A helical minibinder against bacterial serine acetyltransferase

The starting design is an 83-residue, three-helix minibinder that rests against bacterial serine acetyltransferase mainly through its first and third helices.

Target sequence: MINAIHFYRIARWLYLHHIPILPKFIQLVIFIVYNCNIPYKANIGKGSFFNHAGMGVLINPHVSIGENTKIGNNCSIVGQGPYKNAPIIGNHVYIGPGAVIQGPVVIDDNVIIAPNCVVTKSVPQYAIVAGVPAKIIGDVRKLDYDIFKNESWNDNIHPYLENQEIH

Starting design: MDLERLREELRKEYEKVKRAYRELINSPEYLEYAGPPDPPPGTEAYEVNQKAKELRELLFELSDLMFEVDELRERVEALERRS

This is the structural model for those sequences.
């Protein structure tokens, strides 16, 4: 199955080049095919990717997501009434399946959000958060595995420490 | 300034604005606002909300500029392959 990110990239490109109607149509197709809402008005940086093609993901149009961030299936990244501002998510963030990120919050770079976590407060860099409501339970720099590749951590390859200055 | 340096400067500015936005939305002045979407003009809550909107707009503008720079880099690379 083609990942929903690819259709989003097309819709976003058309939107940024001022082509009317077609970006909205592509968003509708994404909604029907993947049962998800990934708006072309939301900003999703290069290298970011939806696990399981984006199934069940809901993203508010005012959300900003940085580069190389992984977004699990069935995640909700939404605003909170009466607040107008939606989440701003940094680079190299892992968002576990079923996570809810709600309200005017900033998720800093190199954060891991555990599955089914409910985040309603900003999360500092390198934090691992879990639970409902989210609590910091660790530091990604101390992990012995790479959650992005589902492999054990290698002391000679530590994506959060030695090679974190990828741009 | 080449395109790679420009792209990096835009990223740095984006991070700087993001930090400012984070501090603003976590400030007591912003957090005390729990009413309707827009506070009345002339209140402190109105000014804080306006500032938050300005910072978000700037973040999106910087993101759009980074997209444009990335697109320009691809076009220059393509032209260089043809020469």
């Amino acid at each position: 199955m083609i990942n929903a990110i690819h259709f989003y990239r097309i819709a976003r490109w058309l939107y940024l080049h001022h082509i009317p109607i077609l970006p909205k149509f592509i968003q509708l197709v994404i909604f029907i095919v993947y049962n998800c809402n990934i708006p072309y008005k939301a900003n999703i940086g290069k290298g970011s990717f939806f696990n399981h093609a984006g199934m069940g993901v809901l993203i508010n149009p005012h959300v900003s997501i940085g580069e190389n961030t992984k977004i699990g299936n069935n995640c909700s990244i939404v605003g909170q009434g009466p607040y107008k501002n939606a989440p701003i998510i940094g680079n190299h963030v892992y968002i576990g399946p079923g996570a809810v990120i709600q309200g005017p919050v900033v998720i800093d770079d190199n954060v891991i959000i555990a599955p089914n976590c409910v985040v309603t407060k900003s999360v500092p860099q390198y934090a691992i958060v879990a639970g409902v409501p989210a609590k910091i339970i660790g530091d990604v720099r101390k992990l012995d595995y790479d959650i992005f590749k589902n492999e054990s951590w290698n002391d000679n390859i530590h994506p959060y420490l030695e090679n974190q200055e990828i741009h | 300034m080449d395109l790679e340096r420009l792209r990096e400067e835009l990223r740095k500015e984006y991070e700087k604005v993001k930090r400012a936005y984070r501090e603003l939305i976590n400030s007591p002045e912003y957090l005390e606002y729990a009413g309707p979407p827009d506070p009345p003009p002339g209140t402190e809550a109105y000014e804080v909300n306006q500032k938050a909107k300005e910072l978000r707009e700037l973040l999106f503008e910087l993101s759009d500029l980074m997209f444009e720079v990335d697109e320009l880099r691809e076009r220059v690379e393509a032209l260089e392959r043809r020469s």

On binder helix 1, Lys18, Tyr21, Arg22 and Ile25 cover a hydrophobic loop patch made of target Ile88, Pro104, Val105 and Val106, which is bordered by the acidic Asp108 and Asp109. Binder helix 3 runs past target His62 and Asn43 to a helical site comprising Arg12, Trp13, Leu16 and His17.

All structures here are predicted, and every outcome is computed from them rather than measured. Each variant is compared with the reference, the best design up to that point.

Variant 1. Y14E/R22M replaces binder Tyr14, which hydrogen-bonds to target Ser64, and binder Arg22, which lies against target Val106 and forms a salt bridge with Asp108. The predicted effect is negative. The model finds no reliable placement for the binder. Either lost polar interaction could be responsible.

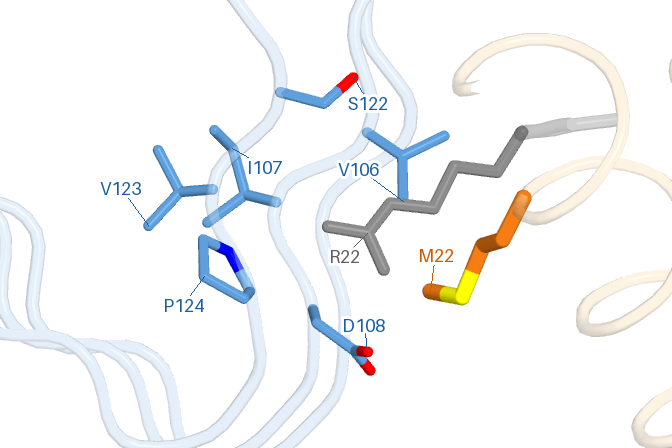
R22M near target Val106, Asp108 and Ser122, with the old side chain gray, the new one orange and target residues blue. Each close-up shows one of several predicted models, with close polar atoms joined by dashes; only those that persist from model to model count as bonds in the text.

Variant 2. Y21W/R22L enlarges binder Tyr21, which sits on target Ile88 and Val106, and exchanges the arginine paired with target Asp108 for leucine. This variant ranks lower, and its binding mode is uncertain. Tryptophan may crowd the patch, or the missing charge alone may explain the drop.

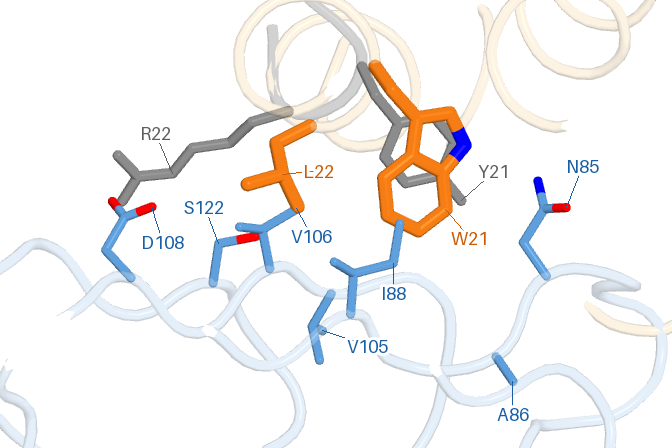
Y21W/R22L laid onto the reference pose, beside target Ile88, Val106 and Asp108.

Variant 3. R11T/R22T puts threonine in place of binder Arg11, which has no consistent target contact, and Arg22, the partner of target Val106 and Asp108. By the model, it is less likely to bind. No dependable pose emerges, plausibly because a short, neutral side chain cannot stand in for Arg22, although the replacements are not separated.

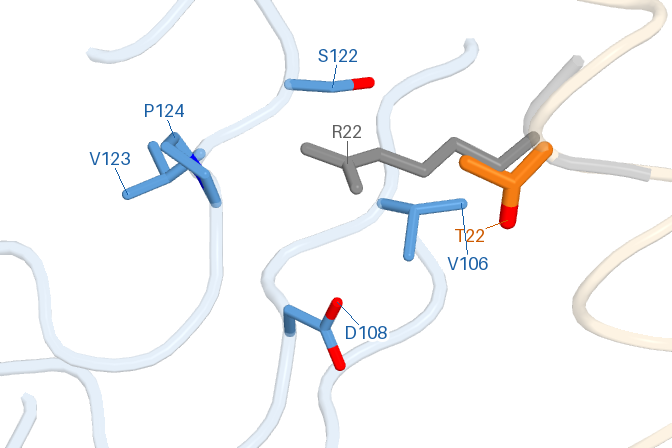
R22T with target Val106, Asp108 and Ser122.

Variant 4. R7Y/N26F introduces aromatic rings at binder Arg7, salt-bridged to target Glu67, and binder Asn26, which only grazes target Ser122. The pair ranks below the reference. With the complex poorly defined, loss of the salt bridge and poor accommodation of phenylalanine both remain possible causes.

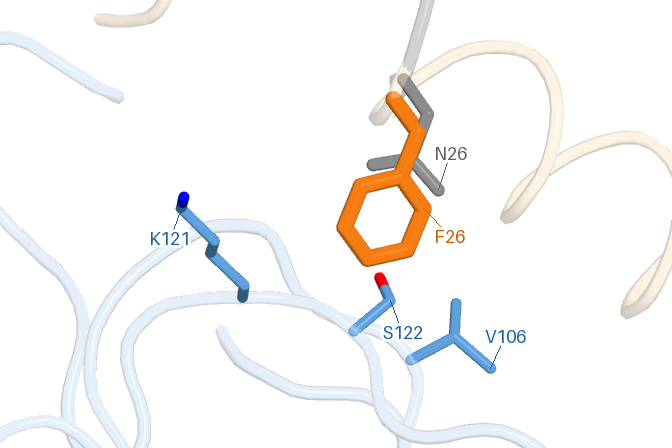
N26F laid onto the reference pose, near target Val106, Lys121 and Ser122.

Variant 5. R22M alone changes the binder arginine that spans target Val106 and Asp108. The predicted effect is negative, and the binder has no trustworthy placement. Methionine offers a long nonpolar chain without charge, so the salt bridge is probably what matters. That reading fits the leucine and threonine variants too.

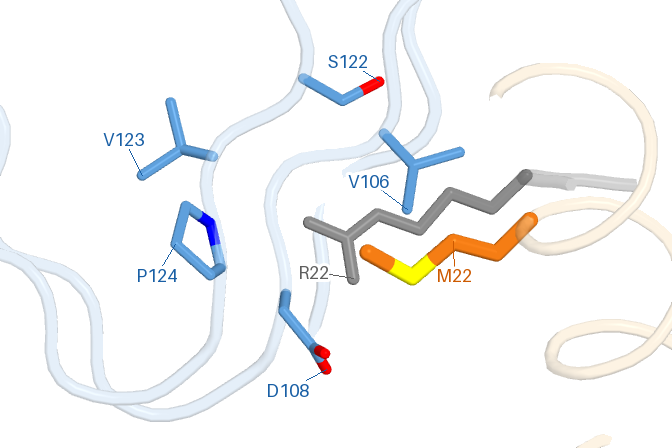
R22M among target Val106, Asp108, Ser122 and Pro124.

Variant 6. Y21F/F60I removes the hydroxyl from binder Tyr21, over target Ile88 and Val106, and the ring from binder Phe60, which lies across target Asn43, His62 and Ser64. The model rates this variant less likely to bind. It yields no reliable contacts to show which replacement is responsible.

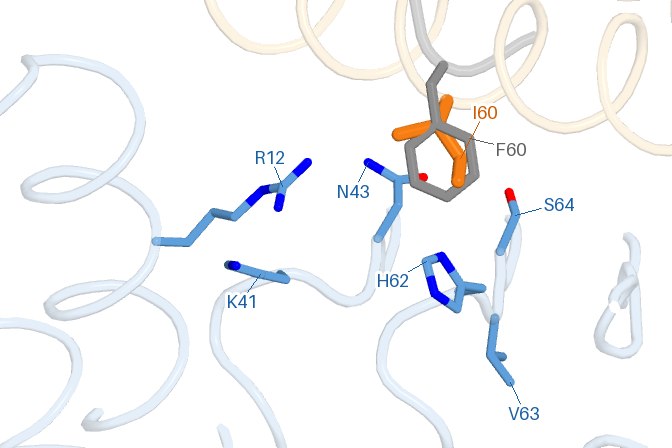
F60I facing target Asn43, His62 and Ser64.

Variant 7. A34L/F60D alters binder Ala34, a loop residue without a regular partner, and puts an acid in place of the ring on target Asn43, His62 and Ser64. The ranking is essentially unchanged, and the starting design remains the reference. Binder Leu34 and Asp60 merely brush target Tyr83 and Ser64, respectively, while binder Tyr14 loses its hydrogen bond. The ring and that bond appear dispensable here, unless the leucine compensates.

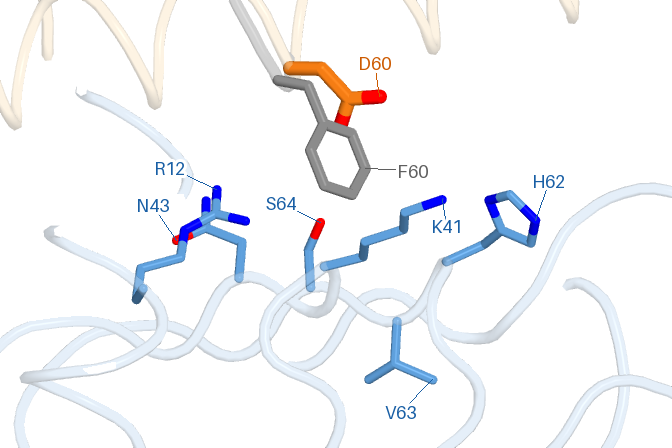
F60D beside target Asn43, His62 and Ser64.

Variant 8. E15Q/E71K neutralizes binder Glu15, close to the like-charged target Asp109, and reverses the charge of binder Glu71, which hydrogen-bonds to target Trp13 and His17. It ranks lower, with no convincing pose. Lysine cannot accept hydrogen bonds as glutamate does, which may outweigh any relief of repulsion.

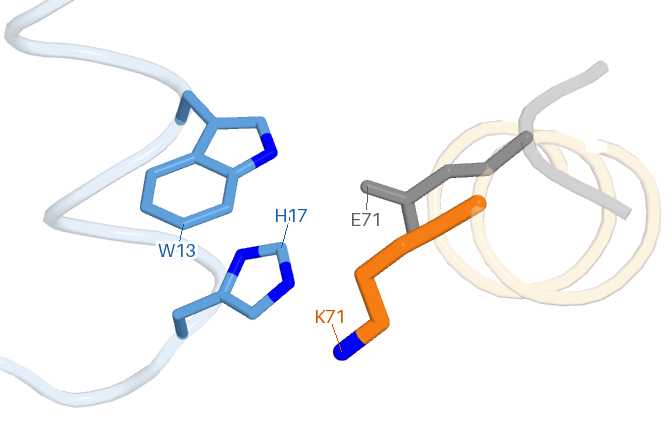
E71K opposite target Trp13 and His17.

Variant 9. K18R/N26E replaces binder Lys18, which contacts target Ile88 and Val106 and pairs with Asp109, and binder Asn26, at the fringe of target Ser122. The predicted effect is strongly positive, and this becomes the reference. Binder Arg18 keeps the packing and bridges both target Asp108 and Asp109, while binder Glu26 still only skims Ser122. Elsewhere, binder Leu59 gains packing with target Ile88, and binder Tyr30 loses it with target Pro104. Arginine's broad charged group is the likelier source of the gain, though neither replacement is tested alone.

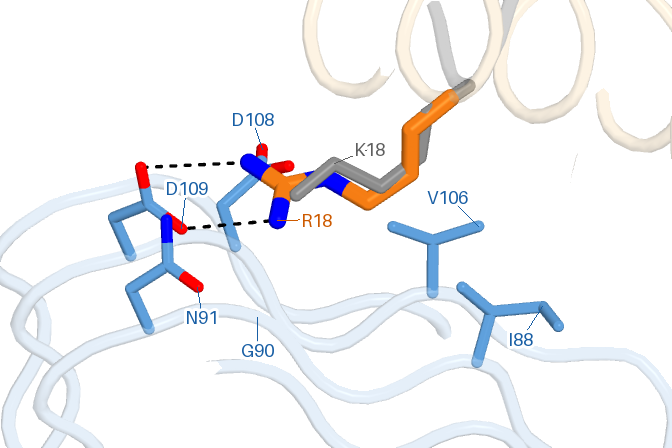
K18R with target Ile88, Val106, Asp108 and Asp109.

Variant 10. E26M/F60Y removes the charge of binder Glu26, near target Ser122, and adds a hydroxyl to binder Phe60, on target Asn43, His62 and Ser64. This variant ranks far lower, and the model cannot place it with confidence. Since the smaller aspartate is tolerated at position 60, extra bulk there may be the problem. Alternatively, Glu26 may matter more than its slight contact suggests.

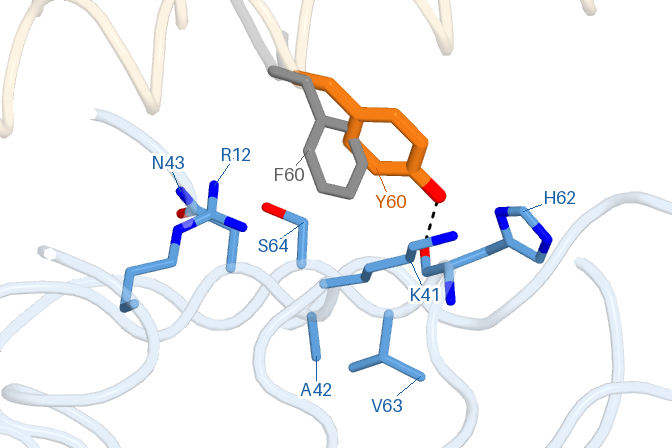
F60Y near target Lys41, Asn43, His62 and Ser64.

Variant 11. I25S puts a small polar side chain in place of binder Ile25, which rests on target Val105. By the model, binding becomes less likely. Binder Ser25 scarcely reaches target Val106. Binder Tyr30 regains target Pro104, but binder Pro37 leaves target Pro82, and binder Glu71 loses its hydrogen bond to target His17. Serine probably covers the hydrophobic patch too poorly.

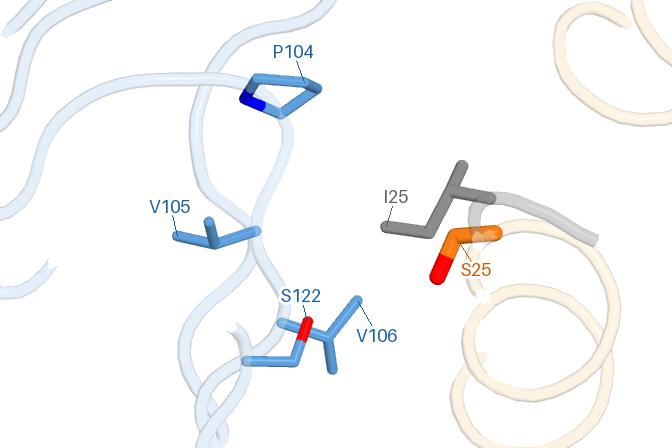
I25S over target Pro104, Val105 and Val106.

Variant 12. E15K reverses the charge of binder Glu15, which in the reference hydrogen-bonds to target Asn91 and remains near Asp109. It ranks higher and is carried forward. Binder Lys15 forms a salt bridge with target Asp109, and turning repulsion into attraction likely explains the gain. Binder Arg11 also pairs with target Glu67 and binder Ile25 reaches target Pro104, while binder Pro37 loses target Pro82.

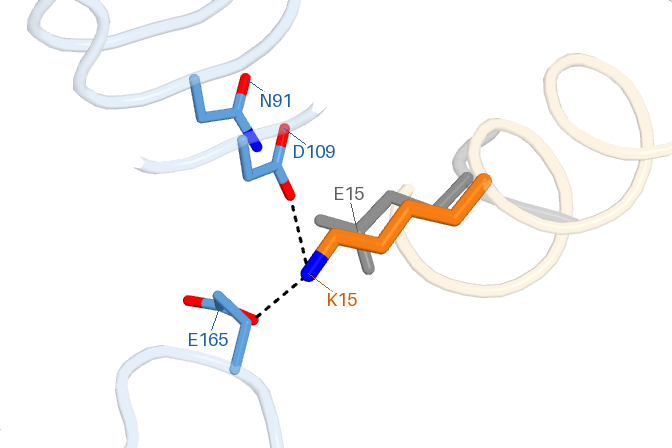
E15K beside target Asn91, Asp109 and Glu165.

Variant 13. R11M/L31R replaces binder Arg11, now paired with target Glu67, and binder Leu31, a helix 2 residue with no persistent target contact. The predicted effect is positive, and both replacements enter the reference. Binder Met11 lies against target Glu67, and binder Arg31 hydrogen-bonds to the backbone of target Pro104. Binder Glu26 now meets target Ser122 and bonds to its backbone, and binder Pro37 returns to target Pro82. The backbone bonds may steady this edge, but neither replacement can be credited individually.

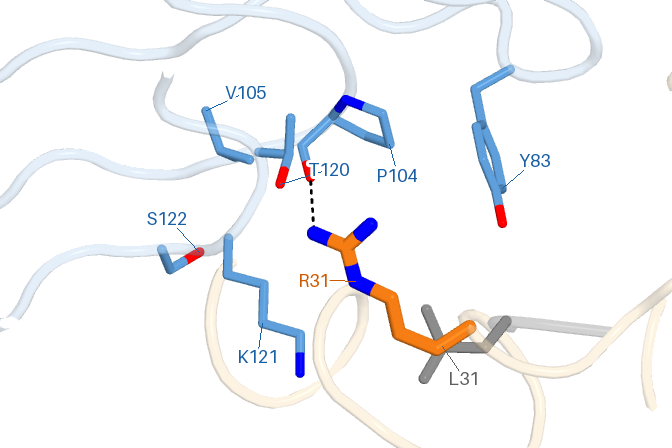
L31R near target Tyr83, Pro104 and Thr120.

Variant 14. I25G/D64L strips the side chain from binder Ile25, on target Pro104 and Val105, and places leucine at binder Asp64, salt-bridged to target Arg12. The model finds it far less likely to bind. The binder adopts a different pose, where its Gly25 has no lasting contact and its Leu64 only grazes target Lys84 and Asn85. Weakening anchors on both long helices probably permits the shift.

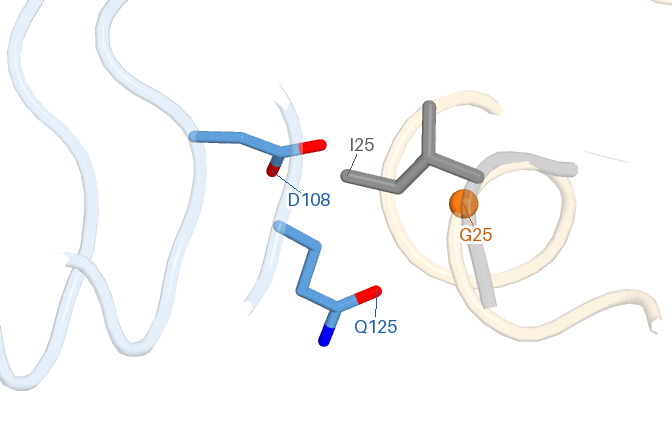
I25G with the reference binder laid onto the variant's pose, near target Asp108 and Gln125.

Variant 15. R7A/L59V shortens binder Arg7, paired with target Glu67, and binder Leu59, which leans on target Ile88. The predicted effect is strongly negative, leaving no well-defined complex. Both variants lacking Arg7 rank lower, which suggests its salt bridge matters, but each includes another replacement.

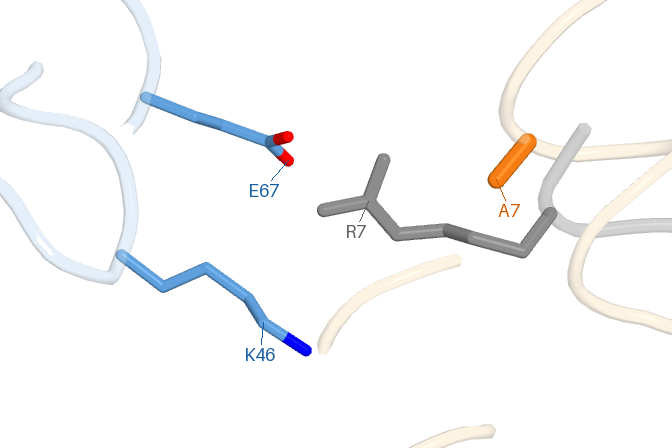
R7A laid onto the reference pose, beside target Lys46 and Glu67.

The best design overall is variant 13, which carries R11M/E15K/K18R/N26E/L31R. It ranks far higher than the start, and its interface is predicted with confidence.

Final design: MDLERLREELMKEYKKVRRAYRELIESPEYREYAGPPDPPPGTEAYEVNQKAKELRELLFELSDLMFEVDELRERVEALERRS

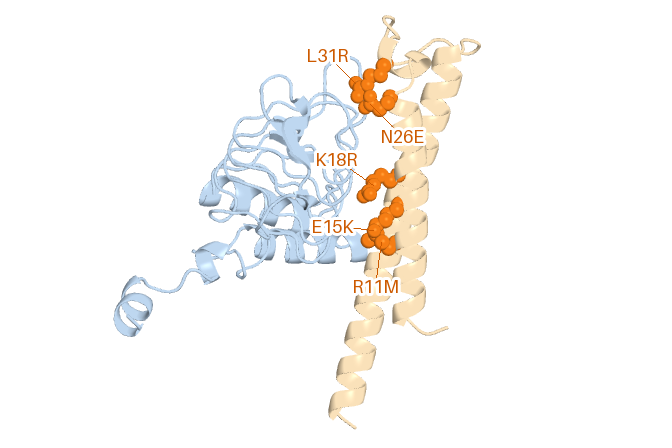
The whole final complex, with the target pale blue, the binder pale orange and side chains that differ from the start as orange spheres.

The predictions favor a binder helix that covers the target's hydrophobic loop patch and presents positive charge to target Asp108 and Asp109. Binder Tyr21 and Ile25 supply the cover, helped by Leu59, while Lys15, Arg18 and Arg22 supply the charge. Single replacements give the clearest support for lysine at 15, arginine at 22 and a substantial hydrophobic side chain at 25.

Paired replacements suggest, less firmly, keeping binder Arg7 for target Glu67, binder Glu26 and Arg31 for backbone hydrogen bonds, and the binder acids Asp64 and Glu71 for target Arg12, Trp13 and His17. Binder Tyr30, Arg56 and Phe67 also sit in the interface but are untested. Position 60 is unresolved, since the aspartate variant holds level while the isoleucine and tyrosine variants fall, each alongside another replacement. The predictions argue against an acid at binder position 15, a neutral residue at 22, and a small or polar one at 25.